Review of an antibody Fv design series against a rhodanese domain-containing protein

The target is a rhodanese domain-containing protein from unclassified Microbacterium.

Target sequence: MSDTATVPVVSIEDVEGFIADGSRTIVDVNSAERYAEGHVPGALHVDKTNLEAELPADRSAGLVFYCGGPTCQAAPNAARVAASIGYENVAVLSAGISGWTESGKPVETA

Starting antibody Fv, numbered sequentially along each chain, with H: marking heavy-chain and L: marking light-chain residues: VH: EVQLQQSGAELVRPGASVKLSCTASGFDFLKSQMHWVKQRPEQGLEWIGRIAPKQGYVRYAPKFQDKATITADTSSNTAYLQLSSLTSEDTAVYYCTRRYYTESRPTSYWGQGTTLTVSS VL: DIQMTQTTSSLSASLGDRVTISCRASQDIEGELNWYQQKPDGTVKLLIYYAIGLASGVPSRFSGSGSGTDYSLTISNLEQEDIATYFCQQNYSMKDTFGGGTKVEIK

Both the structures and the binding outcomes below are computed, the outcomes resting on interface scores from predicted structures, and nothing here was measured.

The first change was H:Y101K, in the third heavy-chain CDR. In the starting design, H:Tyr101 packed against target Ser98, Gly99 and Glu102. The lysine design is predicted to bind far worse, so the start remained the running best. The model gave H:Lys101 no settled position, so there are no new contacts to read. A likely reason is the loss of the aromatic ring's broad packing surface, which a nearby acidic residue on the target did not make up for.

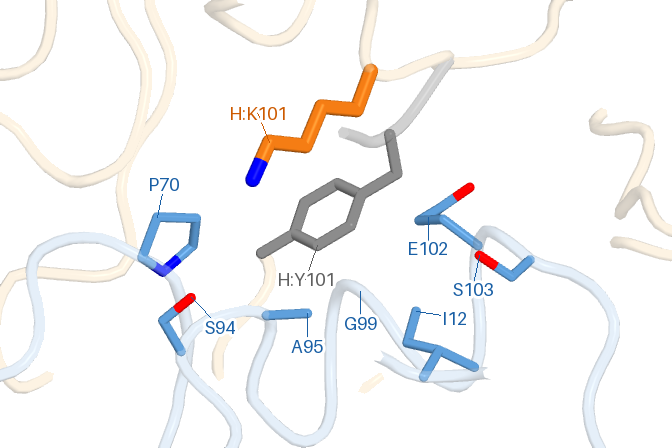
Close-up of H:Y101K laid onto the earlier design's pose, with the old side chain gray, the new one orange, and target Ile12, Pro70, Ser94, Ala95, Gly99, Glu102 and Ser103 blue. These views use one predicted model apiece and draw its polar contacts as dashes; the text goes by what most predictions agree on, which may be fewer bonds.

Next came L:Y92P, in the third light-chain CDR. L:Tyr92 made a backbone hydrogen bond to target Arg34 and also packed against it. Computed binding went down, and the change was not kept. L:Pro92 still packed on Arg34, but the backbone hydrogen bond was gone. Contacts elsewhere went too: H:Gln55 on target Pro106, H:Arg59 to the backbone of target Glu37, and the backbone hydrogen bond from L:Met94 to Glu37. Proline, which has no backbone N-H to offer and a stiffer backbone, probably suits this loop poorly.

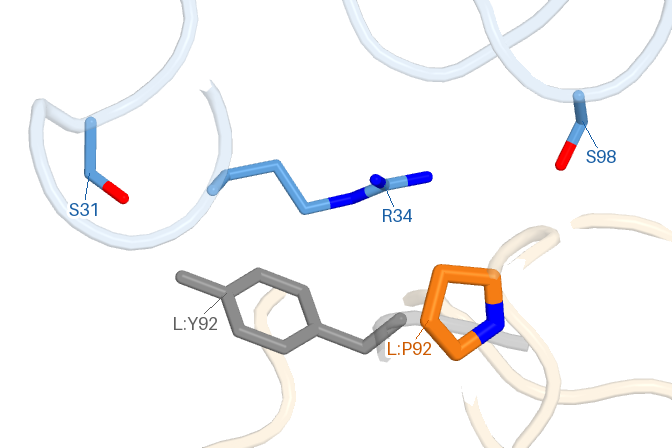
Close-up of L:Y92P with target Ser31, Arg34 and Ser98.

Two changes were then made together, H:R99E and L:N91T, one in the third CDR of each chain. H:Arg99 packed on target Glu102 and formed a salt bridge with it, while L:Asn91 hydrogen-bonded to target Ser98. The pair scored far below the running best in silico, which stayed the starting design. Neither new side chain was placed with confidence. Putting an acid where a base had faced target Glu102 would be expected to cause repulsion, but the share owed to L:N91T cannot be separated out.

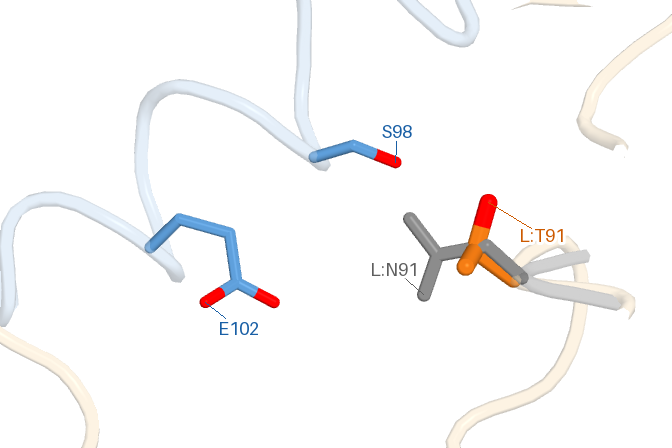
Close-up of L:N91T laid onto the earlier design's pose, with target Ser98 and Glu102.

H:Q33S altered the first heavy-chain CDR. H:Gln33 packed on target Thr101 and Glu102 and shared a hydrogen bond with Glu102, backbone to backbone. This design is predicted to bind better than the start and became the running best, so H:Ser33 was carried forward. The backbone hydrogen bond survived, as did packing on Glu102, and H:Arg50 gained a salt bridge with that same residue. In exchange, L:Tyr50 lost its contacts with target Gly68 and Ser98. The smaller serine may leave more room for H:Arg50 to pair with the acid.

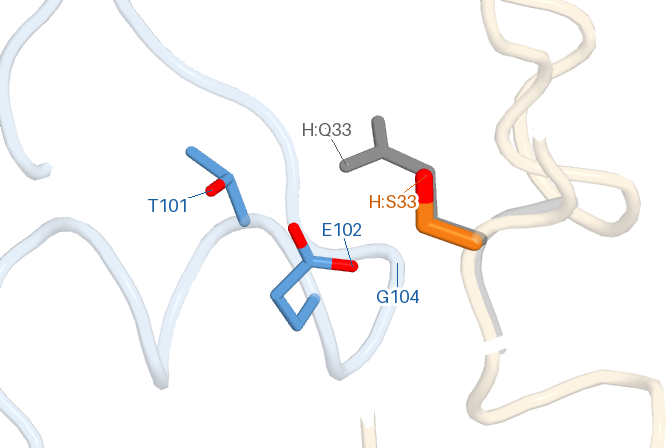
Close-up of H:Q33S with target Thr101, Glu102 and Gly104.

H:T102Q followed, in the third heavy-chain CDR, at a residue with no steady contact to the target. Computed binding held level, and the running best was unchanged. H:Gln102 found no steady contact either. A longer polar side chain appears to make little difference where the target is not within regular reach.

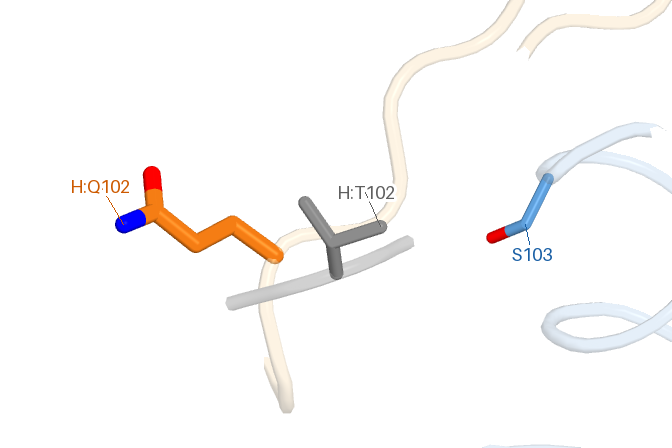
Close-up of H:T102Q with target Ser103.

In the first light-chain CDR, L:Q27H replaced a glutamine that only grazed target Glu33. The change is predicted neither to stabilize nor to destabilize the complex noticeably, and it was left out. L:His27 lost even that marginal touch. The flat result fits a position at the rim that contributes little.

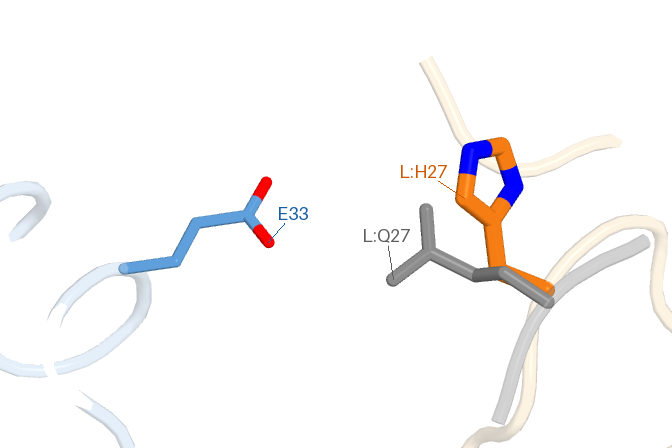
Close-up of L:Q27H with target Glu33.

H:H35K and H:R59K were tried as a pair, in the first and second heavy-chain CDRs. H:His35 hydrogen-bonded to target Glu102. H:Arg59 by now had only slight contact with target Glu37, Val107 and Thr109. The double change is predicted to bind worse than the running best, which kept both original residues. H:Lys35 did form a salt bridge with Glu102, but H:Arg50 lost its own, and L:Glu32 no longer packed on target Arg34. H:Lys59 had no steady contact. One charge pair may simply have displaced another, though the two changes were not tested apart.

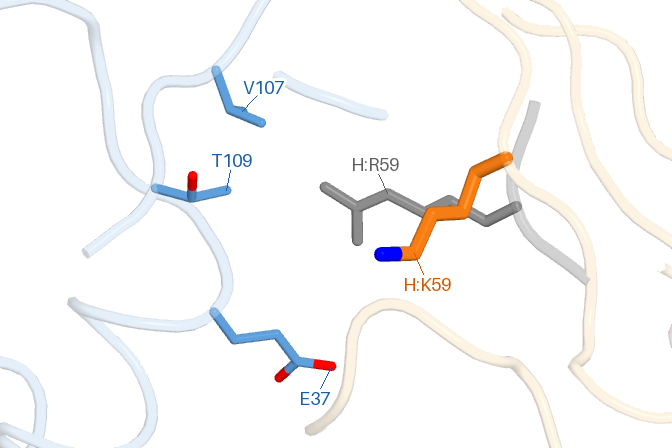
Close-up of H:R59K with target Glu37, Val107 and Thr109.

L:Y92K returned to the light-chain tyrosine beside target Arg34. In the running best, L:Tyr92 packed on Arg34, made a backbone hydrogen bond to it, and hydrogen-bonded to target Ser31. With lysine, the design underperformed in silico and was set aside. The backbone hydrogen bond remained, but the packing and the Ser31 bond were lost. A positive charge near a positively charged arginine is a plausible handicap, added to the loss of the ring.

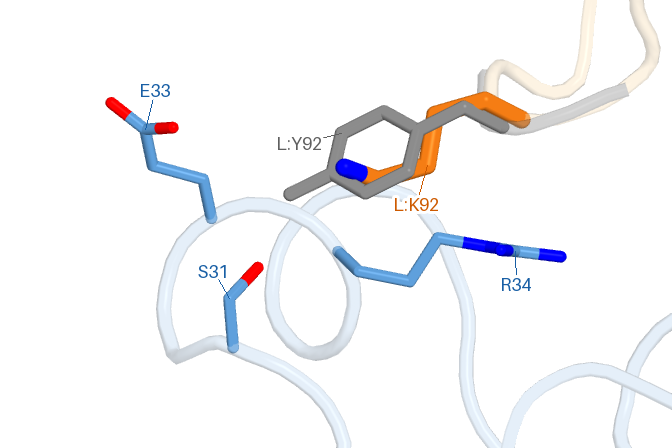
Close-up of L:Y92K with target Ser31, Glu33 and Arg34.

The change H:S32E placed an acid in the first heavy-chain CDR, where H:Ser32 had only light contact with target Glu102, Ser103 and Gly104. It is predicted to destabilize the complex strongly, and serine was retained. H:Glu32 packed on Glu102 and Ser103, yet H:Ser33 lost its packing on Glu102 and H:Arg50 its salt bridge there. More contact did not mean a better interface: two acids side by side probably repel.

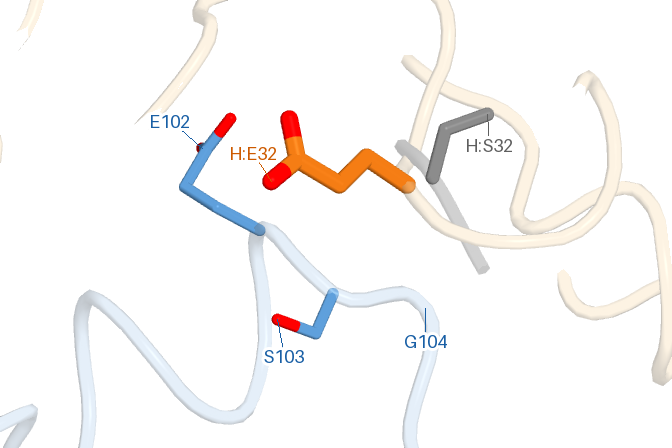
Close-up of H:S32E with target Glu102, Ser103 and Gly104.

L:Y92R and L:S93G were introduced together in the third light-chain CDR. L:Tyr92 had the Arg34 and Ser31 contacts already described, and L:Ser93 merely brushed target Glu37. The pair came out about even with the running best, so neither change was adopted. L:Arg92 sat near the like charge of Arg34 but formed a salt bridge with Glu37, and L:Gly93 made only faint contact. L:Glu30 gained a salt bridge with Arg34, while L:Asn91 lost its bond to target Ser98 and L:Met94 its contacts with Glu37. The new charge pairs may have offset the losses, but the two changes cannot be judged singly.

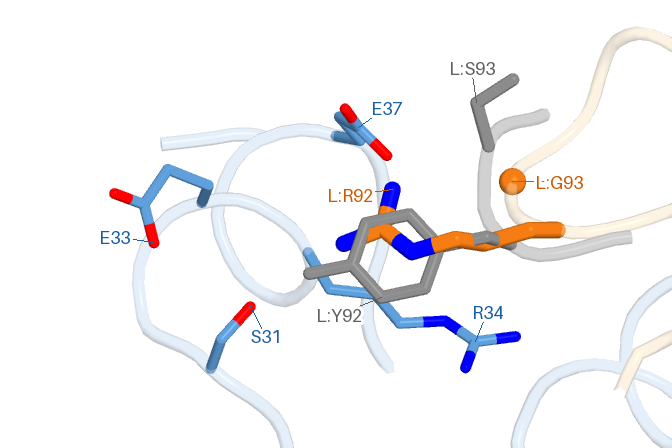
Close-up of L:Y92R and L:S93G with target Ser31, Glu33, Arg34 and Glu37.

L:G53Q tested the second light-chain CDR, at a glycine with no steady contact. Predicted binding was essentially unchanged, and glycine stayed. L:Gln53 packed on target Thr71, and L:Ser93 picked up a hydrogen bond to Glu37, while L:Tyr92 lost its bond to Ser31. Perhaps the small gains and losses balanced; an added contact at the edge was not enough by itself.

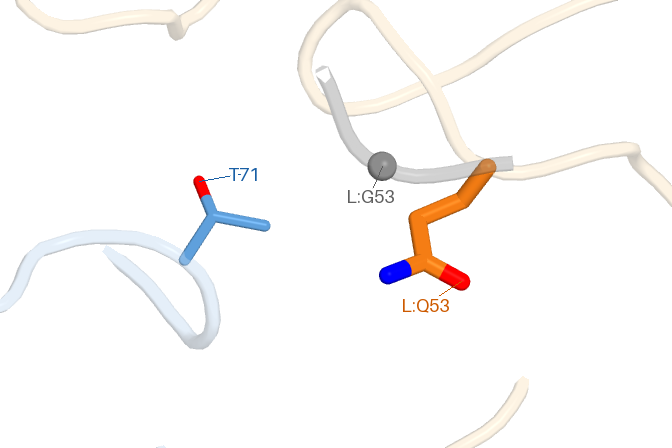
Close-up of L:G53Q with target Thr71.

H:S32P and L:S93R were then combined, one in each chain. Both serines touched the target only lightly, H:Ser32 at Glu102, Ser103 and Gly104, and L:Ser93 at Glu37. The combination scored far below the running best in silico, and both serines were kept. Neither replacement had a trustworthy position in the model, so the contacts do not explain the drop or show which change was responsible.

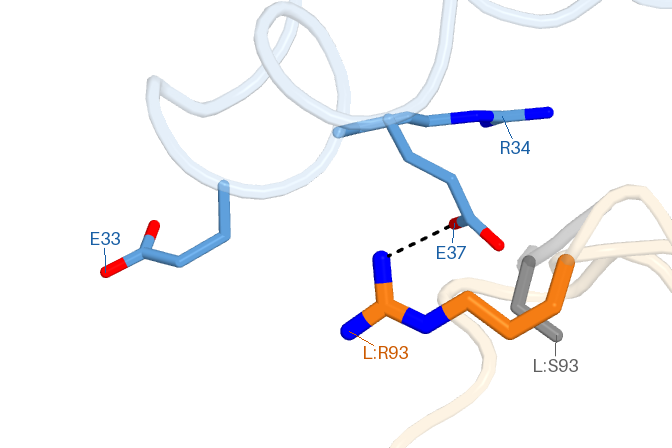
Close-up of L:S93R with target Glu33, Arg34 and Glu37.

H:P106I changed a proline in the third heavy-chain CDR that just reached target Pro70. The outcome was a match for the running best, with no gain to justify keeping it. H:Ile106 made no steady contact. Swapping one modest nonpolar side chain for another seems to bring little here.

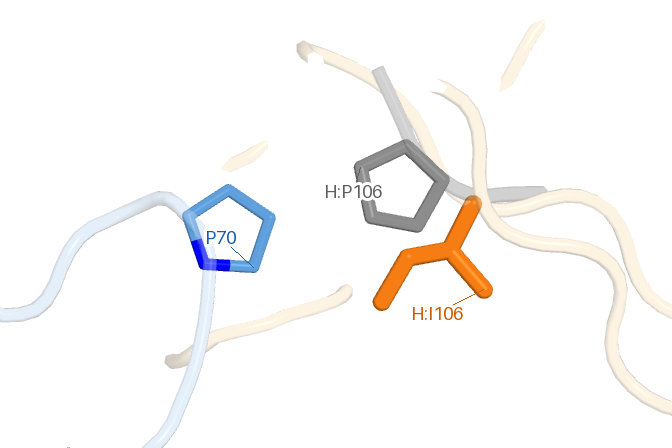
Close-up of H:P106I with target Pro70.

At the same proline, H:P106Y introduced an aromatic residue. This design outperformed the running best in silico and replaced it, so H:Tyr106 joined H:Ser33. The tyrosine packed on target Glu102. H:Tyr101 shifted its contacts, losing its packing on Glu102 but packing on target Ala95 and making a backbone hydrogen bond to Ser103. L:Asn91 now bonded to Ser98 through its backbone, and L:Glu32 lost its packing on Arg34. The larger aromatic surface is the likely advantage, since isoleucine at this position reached nothing steadily.

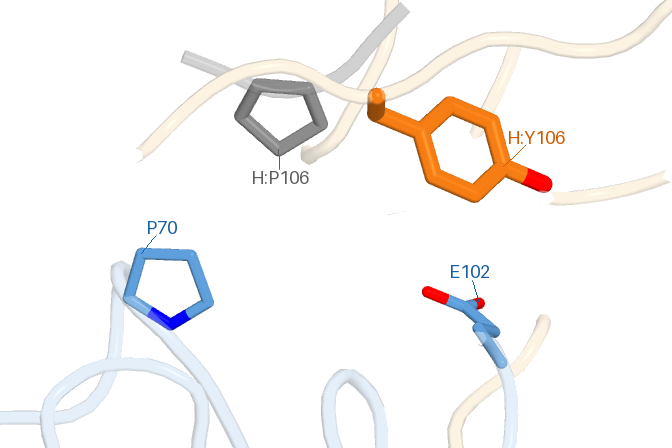
Close-up of H:P106Y with target Pro70 and Glu102.

H:K31E and H:K54R were made together, in the first and second heavy-chain CDRs. H:Lys31 made slight contact with target Ser103, Gly104 and Lys105, and H:Lys54 had no steady contact. Computed binding stayed about where it was, and both lysines remained. H:Glu31 formed a salt bridge with Lys105, as opposite charges would suggest, while H:Arg54 still touched nothing steadily. The new salt bridge brought no visible benefit in this pairing.

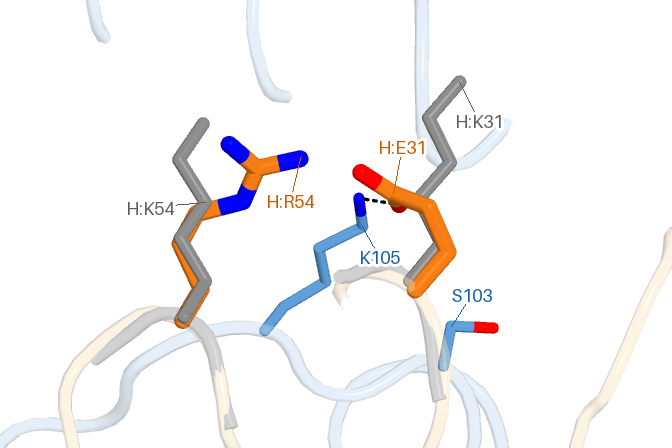
Close-up of H:K31E and H:K54R with target Ser103 and Lys105.

H:K31E appeared again, this time with H:A52I in the second heavy-chain CDR. H:Lys31 had the same slight contacts as before, and H:Ala52 packed on target Gly104. The pair is predicted to bind better, and both changes entered the running best alongside H:Ser33 and H:Tyr106. H:Glu31 again paired with Lys105, and H:Ile52 packed on both Thr101 and Gly104. H:Ser33, H:Gln55 and H:Tyr57 gained hydrogen bonds to Glu102 and to the backbones of Val107 and Glu37, respectively. Because H:K31E with H:K54R had been neutral, the comparison points towards the larger nonpolar side chain of H:Ile52, but H:A52I was never tested alone.

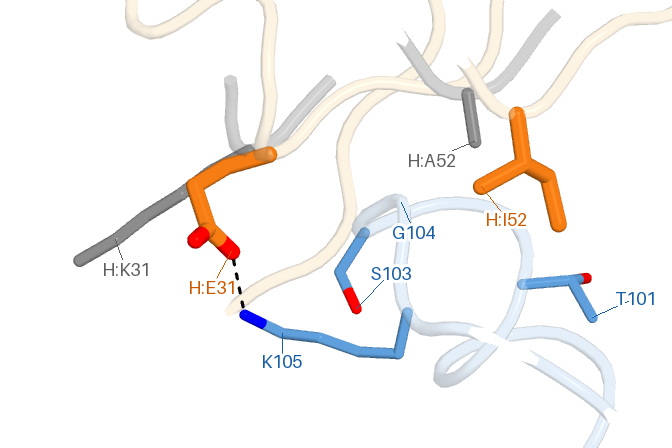
Close-up of H:K31E and H:A52I with target Thr101, Ser103, Gly104 and Lys105.

H:R50H probed the second heavy-chain CDR, where H:Arg50 hydrogen-bonded to target Thr101 and formed a salt bridge with Glu102. Computed binding fell, and arginine was kept. H:His50 had no steady contact, H:Ser33 lost its hydrogen bond to Glu102, and L:Met94 lost its backbone bond to Glu37. Histidine is shorter and often uncharged, so it is probably a weaker partner for the acid.

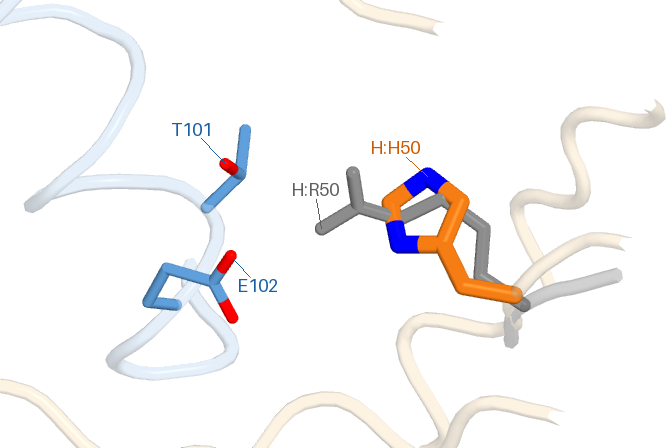
Close-up of H:R50H with target Thr101 and Glu102.

L:N91R put a large basic residue in the third light-chain CDR, where L:Asn91 made a backbone hydrogen bond to target Ser98. The design is predicted to bind worse than the running best, and asparagine stayed. L:Arg91 looked busy: it hydrogen-bonded to Ser98, packed on Ser98 and Glu102, and formed a salt bridge with Glu102. H:Arg50, however, lost its contacts with both Thr101 and Glu102. The newcomer seems to have competed for an acid already well served.

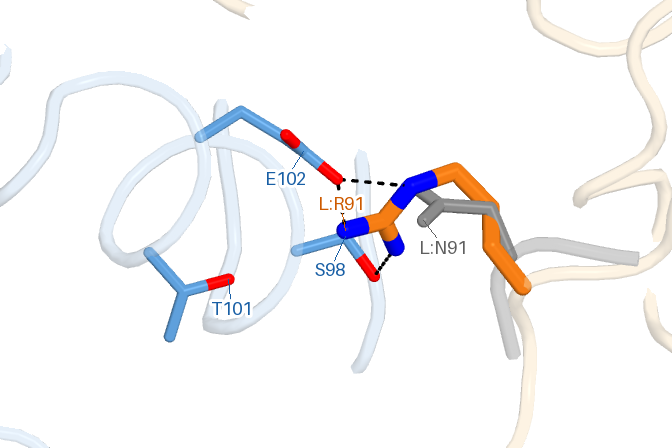
Close-up of L:N91R with target Ser98, Thr101 and Glu102.

The best design overall therefore carries H:K31E, H:Q33S, H:A52I and H:P106Y, and is predicted to bind far better than the start.

Final design: VH: EVQLQQSGAELVRPGASVKLSCTASGFDFLESSMHWVKQRPEQGLEWIGRIIPKQGYVRYAPKFQDKATITADTSSNTAYLQLSSLTSEDTAVYYCTRRYYTESRYTSYWGQGTTLTVSS VL: DIQMTQTTSSLSASLGDRVTISCRASQDIEGELNWYQQKPDGTVKLLIYYAIGLASGVPSRFSGSGSGTDYSLTISNLEQEDIATYFCQQNYSMKDTFGGGTKVEIK

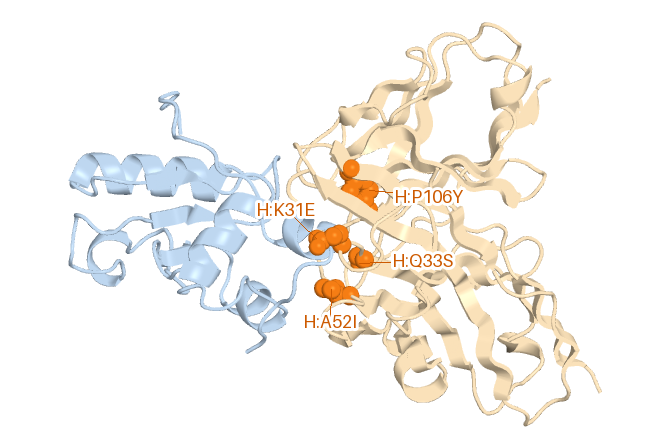
The whole final complex, with the target pale blue, the binder pale orange, and the side chains that differ from the start shown as orange spheres.

What this target appears to want, on these predictions, is a heavy chain organized around its acidic Glu102. H:Arg50 and H:Arg99 both pair with that residue. Losing the first lowered computed binding, and reversing the charge of the second came with a large drop, although L:N91T was changed at the same time. Extra basic groups are not automatically useful: lysine at H:35, tested with H:R59K, and arginine at L:91 both reached Glu102, but H:Arg50 lost its salt bridge each time and the predictions were worse.

Around that charge, the predictions favor small polar serine at H:33 and a tyrosine at H:101 and H:106. Lysine at H:101 was much worse, and isoleucine at H:106 was no better than proline. At H:52 a larger nonpolar residue such as isoleucine looks favorable beside Thr101 and Gly104, with the caution that it arrived together with H:K31E. Glutamate at H:31 can pair with target Lys105, but its own value remains unproven. An acid at H:32 is best avoided so close to Glu102. Proline there also did badly, though only in combination with L:S93R.

On the light chain, L:Tyr92 suits target Arg34 by packing and a backbone hydrogen bond. Proline and lysine were both worse, while arginine, tested with L:S93G, merely held level. L:Asn91 is worth keeping beside Ser98. L:Glu32, which pairs with Arg34, and L:Met94, which packs on Glu37, Gly38, Ile97 and Thr101, also carry contacts in the final model, but neither was varied, so their importance is inferred from contacts alone.

Changes at H:102, L:27 and L:53 made little predicted difference, which makes them poor places to look for large gains but possible places to adjust other properties. The broader lesson is to judge a new contact by what it displaces: the predictions favor changes that add fitting surface or charge while leaving the pairing between H:Arg50 and Glu102 intact.